# Substitutions in a nanobody against a Heliorestis helix-turn-helix transcriptional regulator

Target sequence: MVNIASRVRDIRINKGIKQADIAEKMGLRHATYNRLETGARRLRAEHIPLIAEALGVTMAQLFGENTVESEETNKS

Starting nanobody: QVQLQESGGGLVQPGGSLRLSCAASGRLDNIDFMSWFRQAPGKEREFVAVAVVRDGSTFYADSVQGRFTVSRDDAKNTVYLQMNSLKPEDTAVYYCAIGDSGLPGRPYDYWGQGTQVTVSA

Here is the predicted structure of the unmutated complex.
């Protein structure tokens, strides 16, 4: 799930949410969450619902065909 | 390098069922997940369901949760969408899509041509 981890990071940044806040909501240490978000630790299916809730997104937003809006439309 | 072919669409009455298939061929080494999308006339294409290849997890859009089931046949590189309790709102062209984990950028790199599903009396 490397592509999903990158998408999670982009959504989190776009919404202005800190990794520490997501980690707390998931019951993880910050370092553990960071490894999930960077791909250094494998995202498991059990993490997906928790991440979606913590980010305030639906599965359609998480798995949708569009890239994170700020990256796709945020050209200088 | 990857080809996707959907099949199984058709005309069905409300409350009926259909099973869609998506056969994948070509270079499949880097496929993370196989997803279903649909596009109704005059609407944007929307996510329906996903099967994660590596661990077999499945996730669904809220509008189809509990009615649709996605599954995969590892031996045939084929993903299925079982659609039950169909409603007129499910009328759309259904597309299969996959992303290549080795390619940066957009989540989905390859799309099928689509199969029409029509739910009407």
């Amino acid at each position: 799930m490397v592509n999903i981890a990158s998408r999670v990071r982009d959504i989190r940044i776009n919404k202005g949410i800190k990794q520490a806040d997501i980690a707390e909501k998931m019951g993880l240490r910050h370092a553990t969450y960071n490894r999930l978000e960077t791909g250094a630790r494998r995202l498991r299916a059990e993490h997906i619902p928790l991440i979606a809730e913590a980010l305030g997104v639906t599965m359609a937003q998480l798995f949708g065909e569009n890239t994170v809006e700020s990256e796709e439309t945020n050209k200088s | 390098q990857v080809q996707l072919q959907e099949s199984g669409g058709g005309l069905v009455q409300p409350g009926g069922s259909l099973r869609l298939s998506c056969a994948a061929s070509g270079r499949l080494d880097n496929i993370d997940f196989m997803s279903w999308f649909r596009q109704a006339p005059g609407k944007e294409r929307e996510f329906v369901a996903v099967a994660v290849v590596r661990d077999g997890s499945t996730f669904y859009a809220d509008s189809v949760q509990g009615r649709f089931t996605v599954s995969r046949d590892d031996a045939k590189n084929t993903v299925y969408l079982q659609m039950n309790s169909l409603k007129p709102e499910d009328t759309a062209v259904y597309y299969c899509a996959i992303g290549d984990s080795g390619l940066p950028g957009r989540p989905y790199d390859y799309w099928g041509q689509g199969t029409q599903v029509t739910v009407s009396a």

Numbering is sequential along each chain and follows no antibody scheme. Nothing was measured experimentally: all structures and binding effects were computational predictions.

## The site

Target Phe63 lay among nonpolar helical residues, including Ile48, Met59 and Ala60, and binder Phe47, Val50, Phe59 and Tyr108 covered this patch. Nearby, binder Arg45 formed a salt bridge with target Glu65, while binder Phe33 and Val52 reached the target's N-terminal segment.

Each variant was compared with the working design, the best up to that point.

## D109S

Binder Asp109, in CDR3, had no steady target contact. Serine here seemed favorable to predicted binding and was carried forward. It made no steady contact either, so the contacts did not explain the gain.

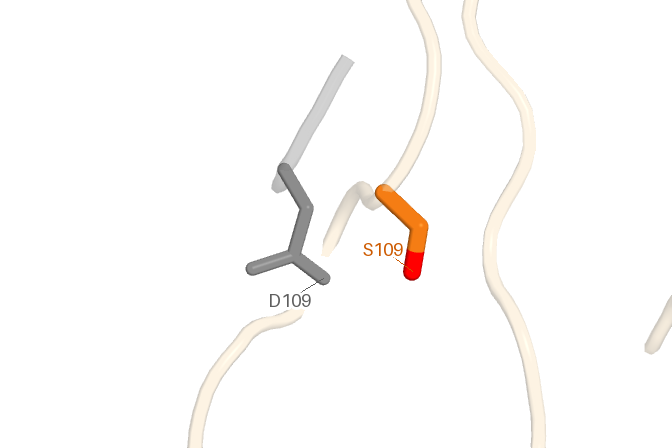
D109S, with the old side chain gray and the new one orange; target residues, blue in close-ups, are too distant to appear here. Dashes in these pictures mark polar contacts in a single prediction; the text counts only contacts that most of the models share.

## V50Y

Binder Val50, in CDR2, rested against target Phe63. With tyrosine, predicted binding was far looser, and valine stayed. The variant could not be placed reliably on the target, probably because the large ring did not fit the space valine occupied.

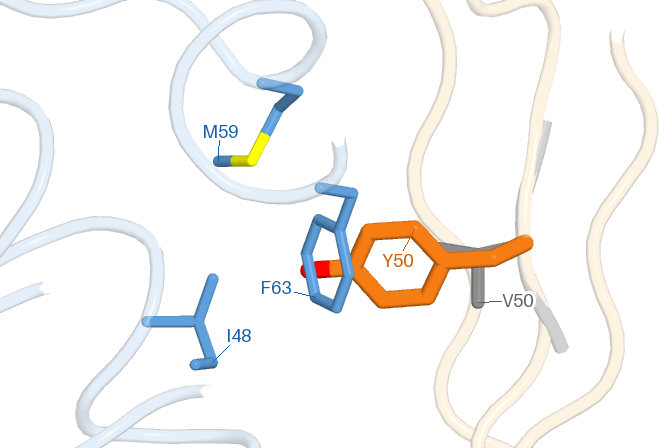
V50Y laid onto the earlier pose, beside target Ile48, Met59 and Phe63.

## F59Y, L103I and Y108D

Binder Phe59, in CDR2, covered target Ala45, Ile48, Pro49, Met59 and Phe63. In CDR3, Leu103 grazed target Asn3, while Tyr108 touched target Phe63 and Glu65 and hydrogen-bonded to the Phe63 backbone.

In short, the prediction was far worse, and the set was dropped. No dependable pose emerged. Replacing an aromatic ring with a charge at 108 was a plausible cause, but the effects could not be separated.

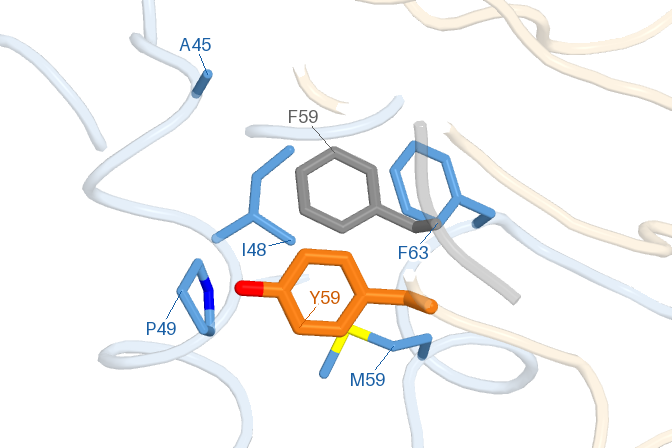
F59Y with target Ala45, Ile48, Pro49, Met59 and Phe63.

## P107L

Binder Pro107, in CDR3, lay against target Glu65. The model suggested that leucine left affinity far higher than before, and it joined the working design.

Leu107 reached target Asn3, Ile4, Arg7 and Phe63, so its longer nonpolar side chain probably helped by bridging the N-terminal helix and the central patch. Elsewhere, binder Asp32 gained a hydrogen bond to the target Met1 backbone, binder Val52 reached target Ala45, and binder Phe33 lost target Ile4.

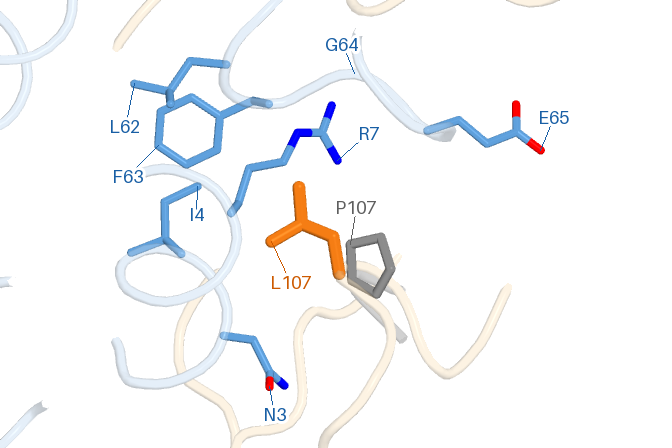
P107L with target residues including Asn3, Ile4, Arg7 and Phe63.

## F59D

Binder Phe59 still spanned the patch around target Ile48 and Phe63. Given aspartate here, the nanobody was expected to bind far less strongly, so phenylalanine stayed. No reliable complex was found, likely because a short, charged side chain sacrificed packing and was costly to bury.

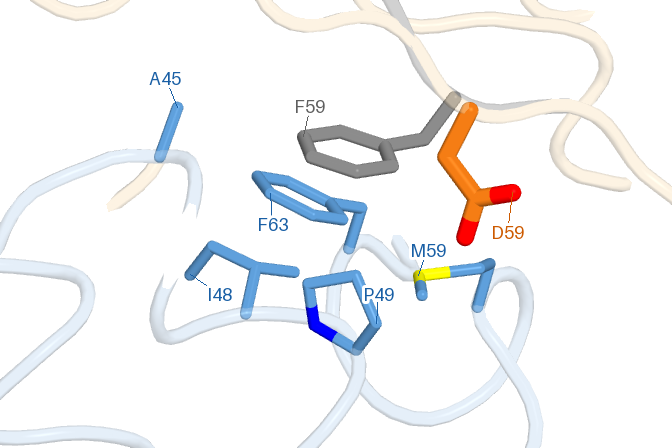
F59D laid onto the earlier pose, with target Ala45, Ile48, Pro49, Met59 and Phe63.

## I31V

Binder Ile31, in CDR1, made no lasting target contact. Calculations indicated that valine was roughly neutral toward complex formation, and the working design was unchanged. Val31 also lacked steady contacts, which probably made the lost carbon unimportant.

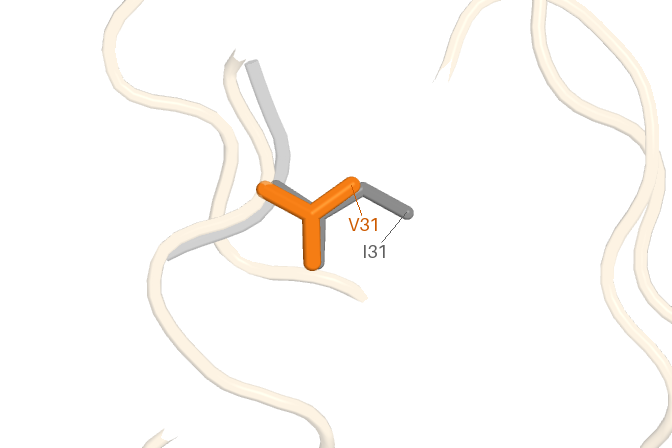
I31V, with no target residue near enough to draw.

## I31V, V50T and G99S

Binder Val50 touched target Phe63, whereas Ile31 and CDR3 Gly99 had no steady partners. Together, the substitutions appeared favorable to predicted binding, and all three were kept.

Thr50 retained target Phe63, Ser99 brushed target Asn3, and Val31 remained unengaged. Binder Phe33 gained target Met1 and Ile4, while binder Asp55 lost a hydrogen bond to the target Ala45 backbone. Threonine probably fitted where tyrosine had not because it resembles valine in size, though no single substitution could be credited.

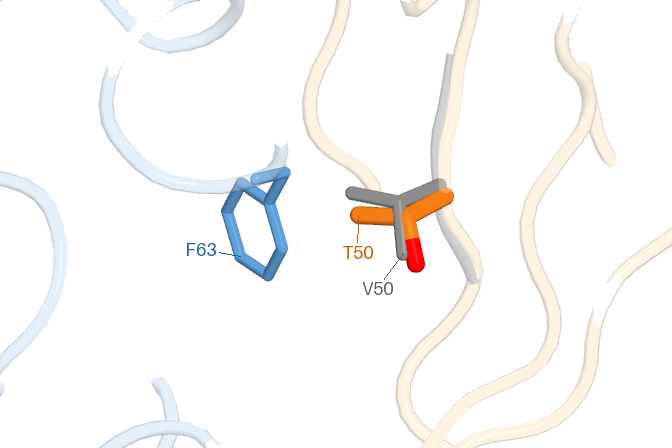
V50T beside target Phe63.

## D100E, P104T and L107Y

In CDR3, the Asp100 backbone hydrogen-bonded to target Asn3, Pro104 grazed that residue, and Leu107 touched target Asn3, Ile4, Arg7 and Phe63. As for this variant, modelled binding was far looser, and it was discarded.

Glu100 kept the backbone bond, and Thr104 had no steady contact. Tyr107 lost target Ile4 but hydrogen-bonded to the target Leu62 backbone. Binder Ser99 gained a bond to target Asn3 as binder Leu103 lost one. The new bonds may not have repaid disturbed nonpolar packing, although the cause was not isolated.

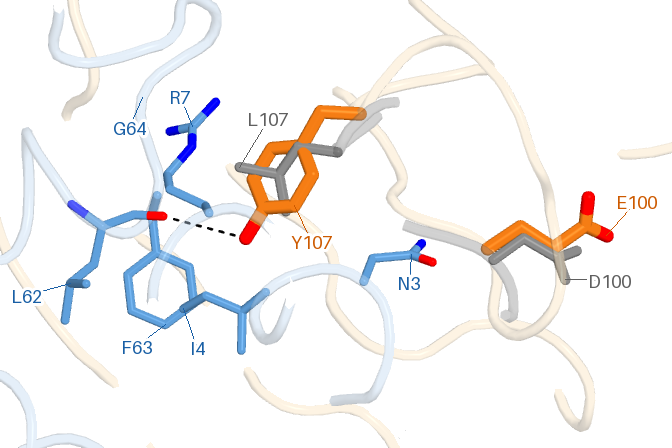
L107Y and D100E with target residues including Asn3, Ile4, Arg7, Leu62 and Phe63.

## S99L, S101F and P104L

In CDR3, Ser99 and Pro104 lightly touched target Asn3, and Ser101 lay against target Val2. The predicted verdict was far worse, and none was retained. The binding pose became uncertain, perhaps because the combined bulk crowded the target's N-terminus or reshaped the loop.

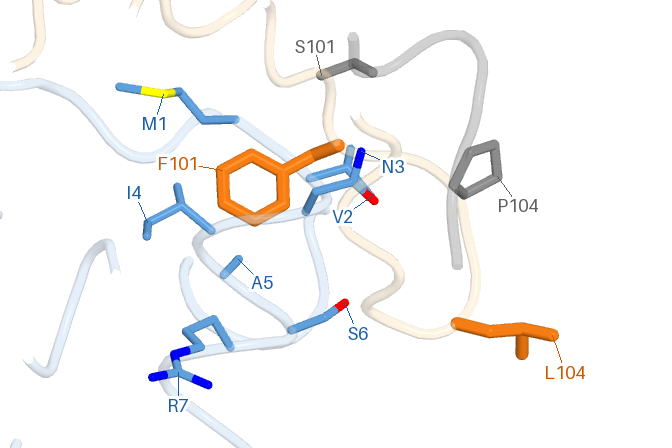
S101F and P104L laid onto the earlier pose, with target Met1 through Arg7.

## L103V

Binder Leu103 hydrogen-bonded through its backbone to target Asn3. The model suggested that valine left affinity about where it was, so leucine stayed. The bond persisted, presumably because it did not require a particular side chain.

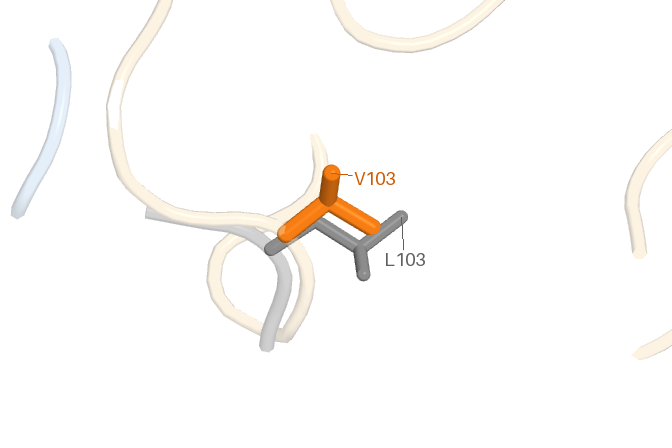
L103V, with no target residue close enough to show.

## D32K, V52F and S57I

In CDR1, Asp32 touched target Met1 and hydrogen-bonded to its backbone. In CDR2, Val52 contacted target Met1 and Ala45, and Ser57 skimmed the latter.

So edited, the nanobody was predicted to bind far less strongly, and the set was rejected. No trustworthy pose remained. Charge reversal at 32 or crowding at 52 could have contributed.

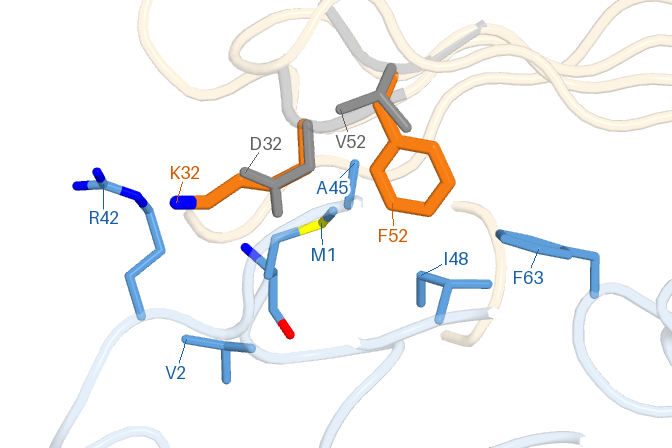
V52F and D32K laid onto the earlier pose, with target residues including Met1, Arg42 and Ala45.

## D32N

Binder Asp32, which held target Met1, was next replaced by its neutral amide. Calculations indicated that this disfavored complex formation, and aspartate stayed.

Asn32 kept the bond to the target Met1 backbone and added one to target Asn3, but no longer packed against Met1. Binder Leu103 also lost its bond to Asn3. These losses, or the missing charge, may have outweighed the new bond.

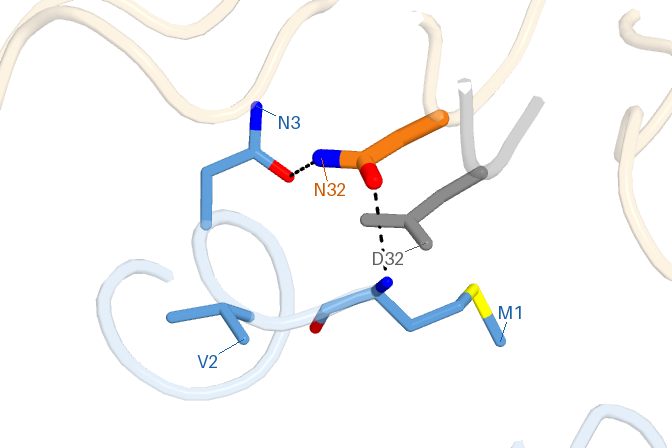
D32N with target Met1, Val2 and Asn3.

## F33Y

Binder Phe33, in CDR1, contacted target Met1, Ile4 and Phe63. Tyrosine seemed unfavorable to predicted binding and was not adopted. It kept the latter two contacts, but binder positions 32, 33 and 52 all lost target Met1, suggesting that the added hydroxyl displaced the target's N-terminus.

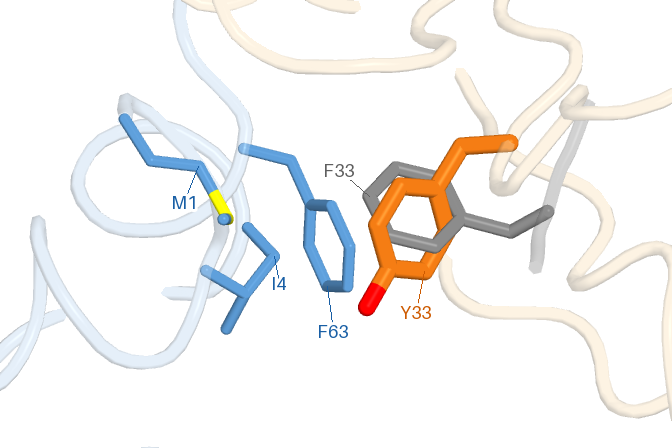
F33Y with target Met1, Ile4 and Phe63.

## F59R, S101G and Y108F

Binder Phe59 covered the nonpolar patch, Ser101 touched target Val2, and Tyr108 both packed against target Phe63 and bonded to its backbone. For this combination, computed binding was far looser, and the working design stood.

The variant had no well-defined placement. A charge on the patch, a more flexible loop and loss of the tyrosine hydroxyl were all possible causes.

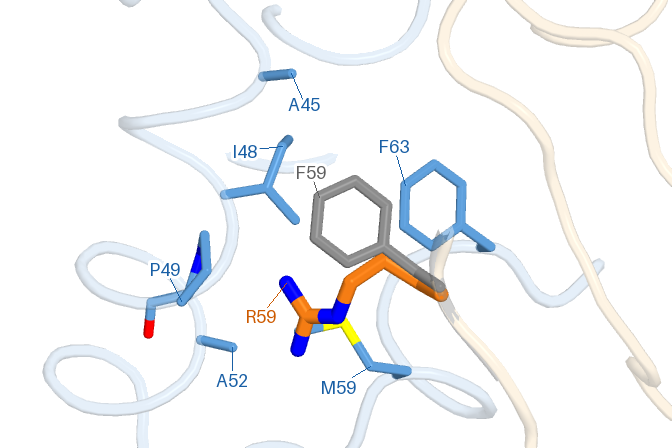
F59R laid onto the earlier pose, with target residues including Ile48, Met59 and Phe63.

## S101I

Binder Ser101 sat against target Val2. In a word, the prediction for isoleucine was worse, so serine remained.

Ile101 still touched Val2, but binder Asp32 and Leu103 lost their hydrogen bonds to target Met1 and Asn3, respectively. The branched side chain may have pushed that segment out of position.

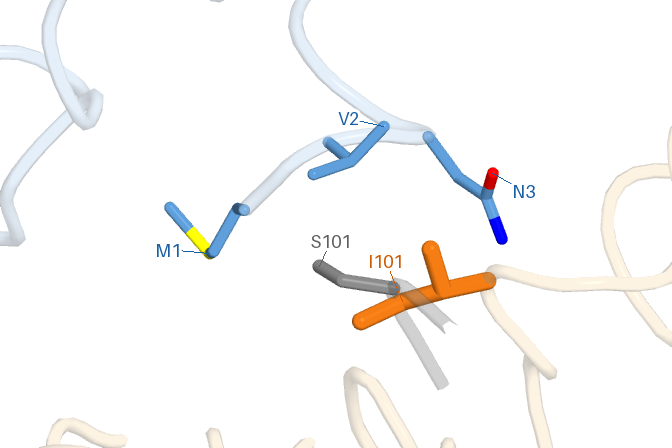
S101I with target Met1, Val2 and Asn3.

## S109N

Binder Ser109 by now just reached target Asn3. Modelled affinity with asparagine stayed about the same, and serine was retained. Asn109 made similarly marginal contact, which probably explained the tolerance.

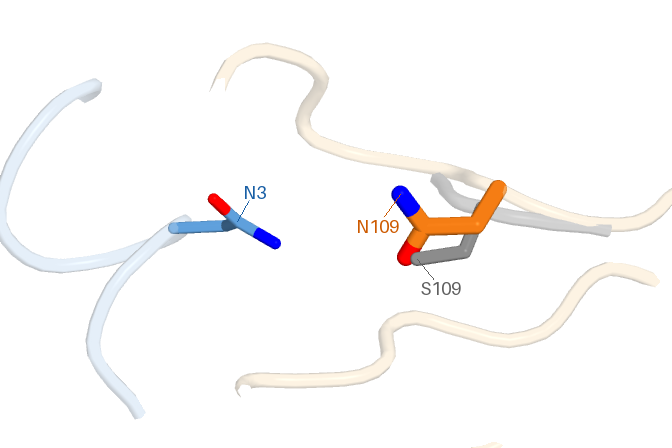
S109N beside target Asn3.

## Y108R

Binder Tyr108 lay against target Phe63 and hydrogen-bonded to its backbone. With arginine, the nanobody was expected to bind far less strongly, and tyrosine stayed. Arg108 had no steady contact and the nanobody adopted a different pose, suggesting that tyrosine had helped anchor its orientation.

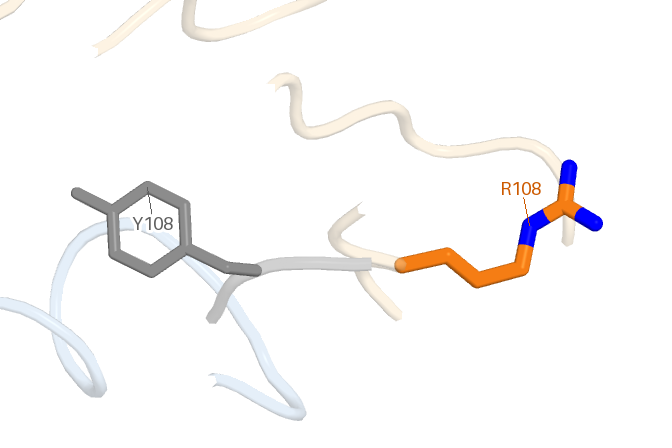
Y108R, with the old binder laid onto the new pose and no target residue near enough to draw.

## The final design

The best design carried I31V, V50T, G99S, P107L and D109S. It was predicted to be far better than the start, with a confidently modelled interface.

Final nanobody: QVQLQESGGGLVQPGGSLRLSCAASGRLDNVDFMSWFRQAPGKEREFVATAVVRDGSTFYADSVQGRFTVSRDDAKNTVYLQMNSLKPEDTAVYYCAISDSGLPGRLYSYWGQGTQVTVSA

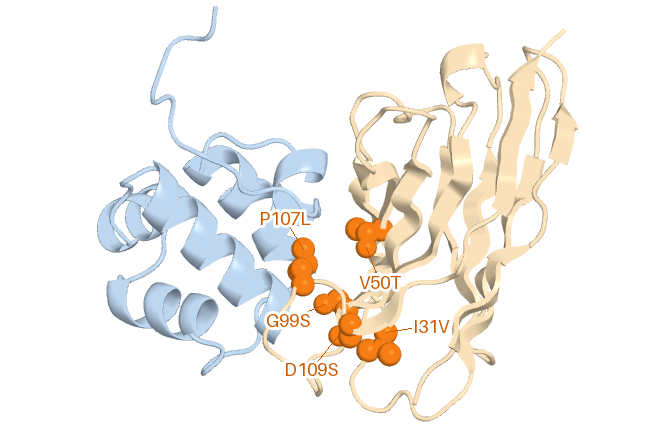
The final complex, with the target pale blue, the binder pale orange and side chains that differ from the start as orange spheres.

## What this target wants from a binder

The predictions favored close nonpolar coverage around target Phe63: binder Phe59 across the helical patch, Tyr108 supplying a ring and a hydrogen bond, and a compact residue such as threonine or valine at 50. Leucine at 107, reaching both target Ile4 and Phe63, gave the largest predicted gain. Framework Phe37, Arg45, Phe47 and Trp111 also contacted the target but were never varied.

At the target's N-terminus, the predictions favored binder Asp32, Phe33 and a small Ser101, with CDR3 backbone hydrogen bonds to target Asn3. Binder positions 31, 103 and 109 tolerated conservative substitutions.

They disfavored charge at binder positions 59 and 108, bulk at 50 and 101, and even small changes that loosened the contacts with target Met1.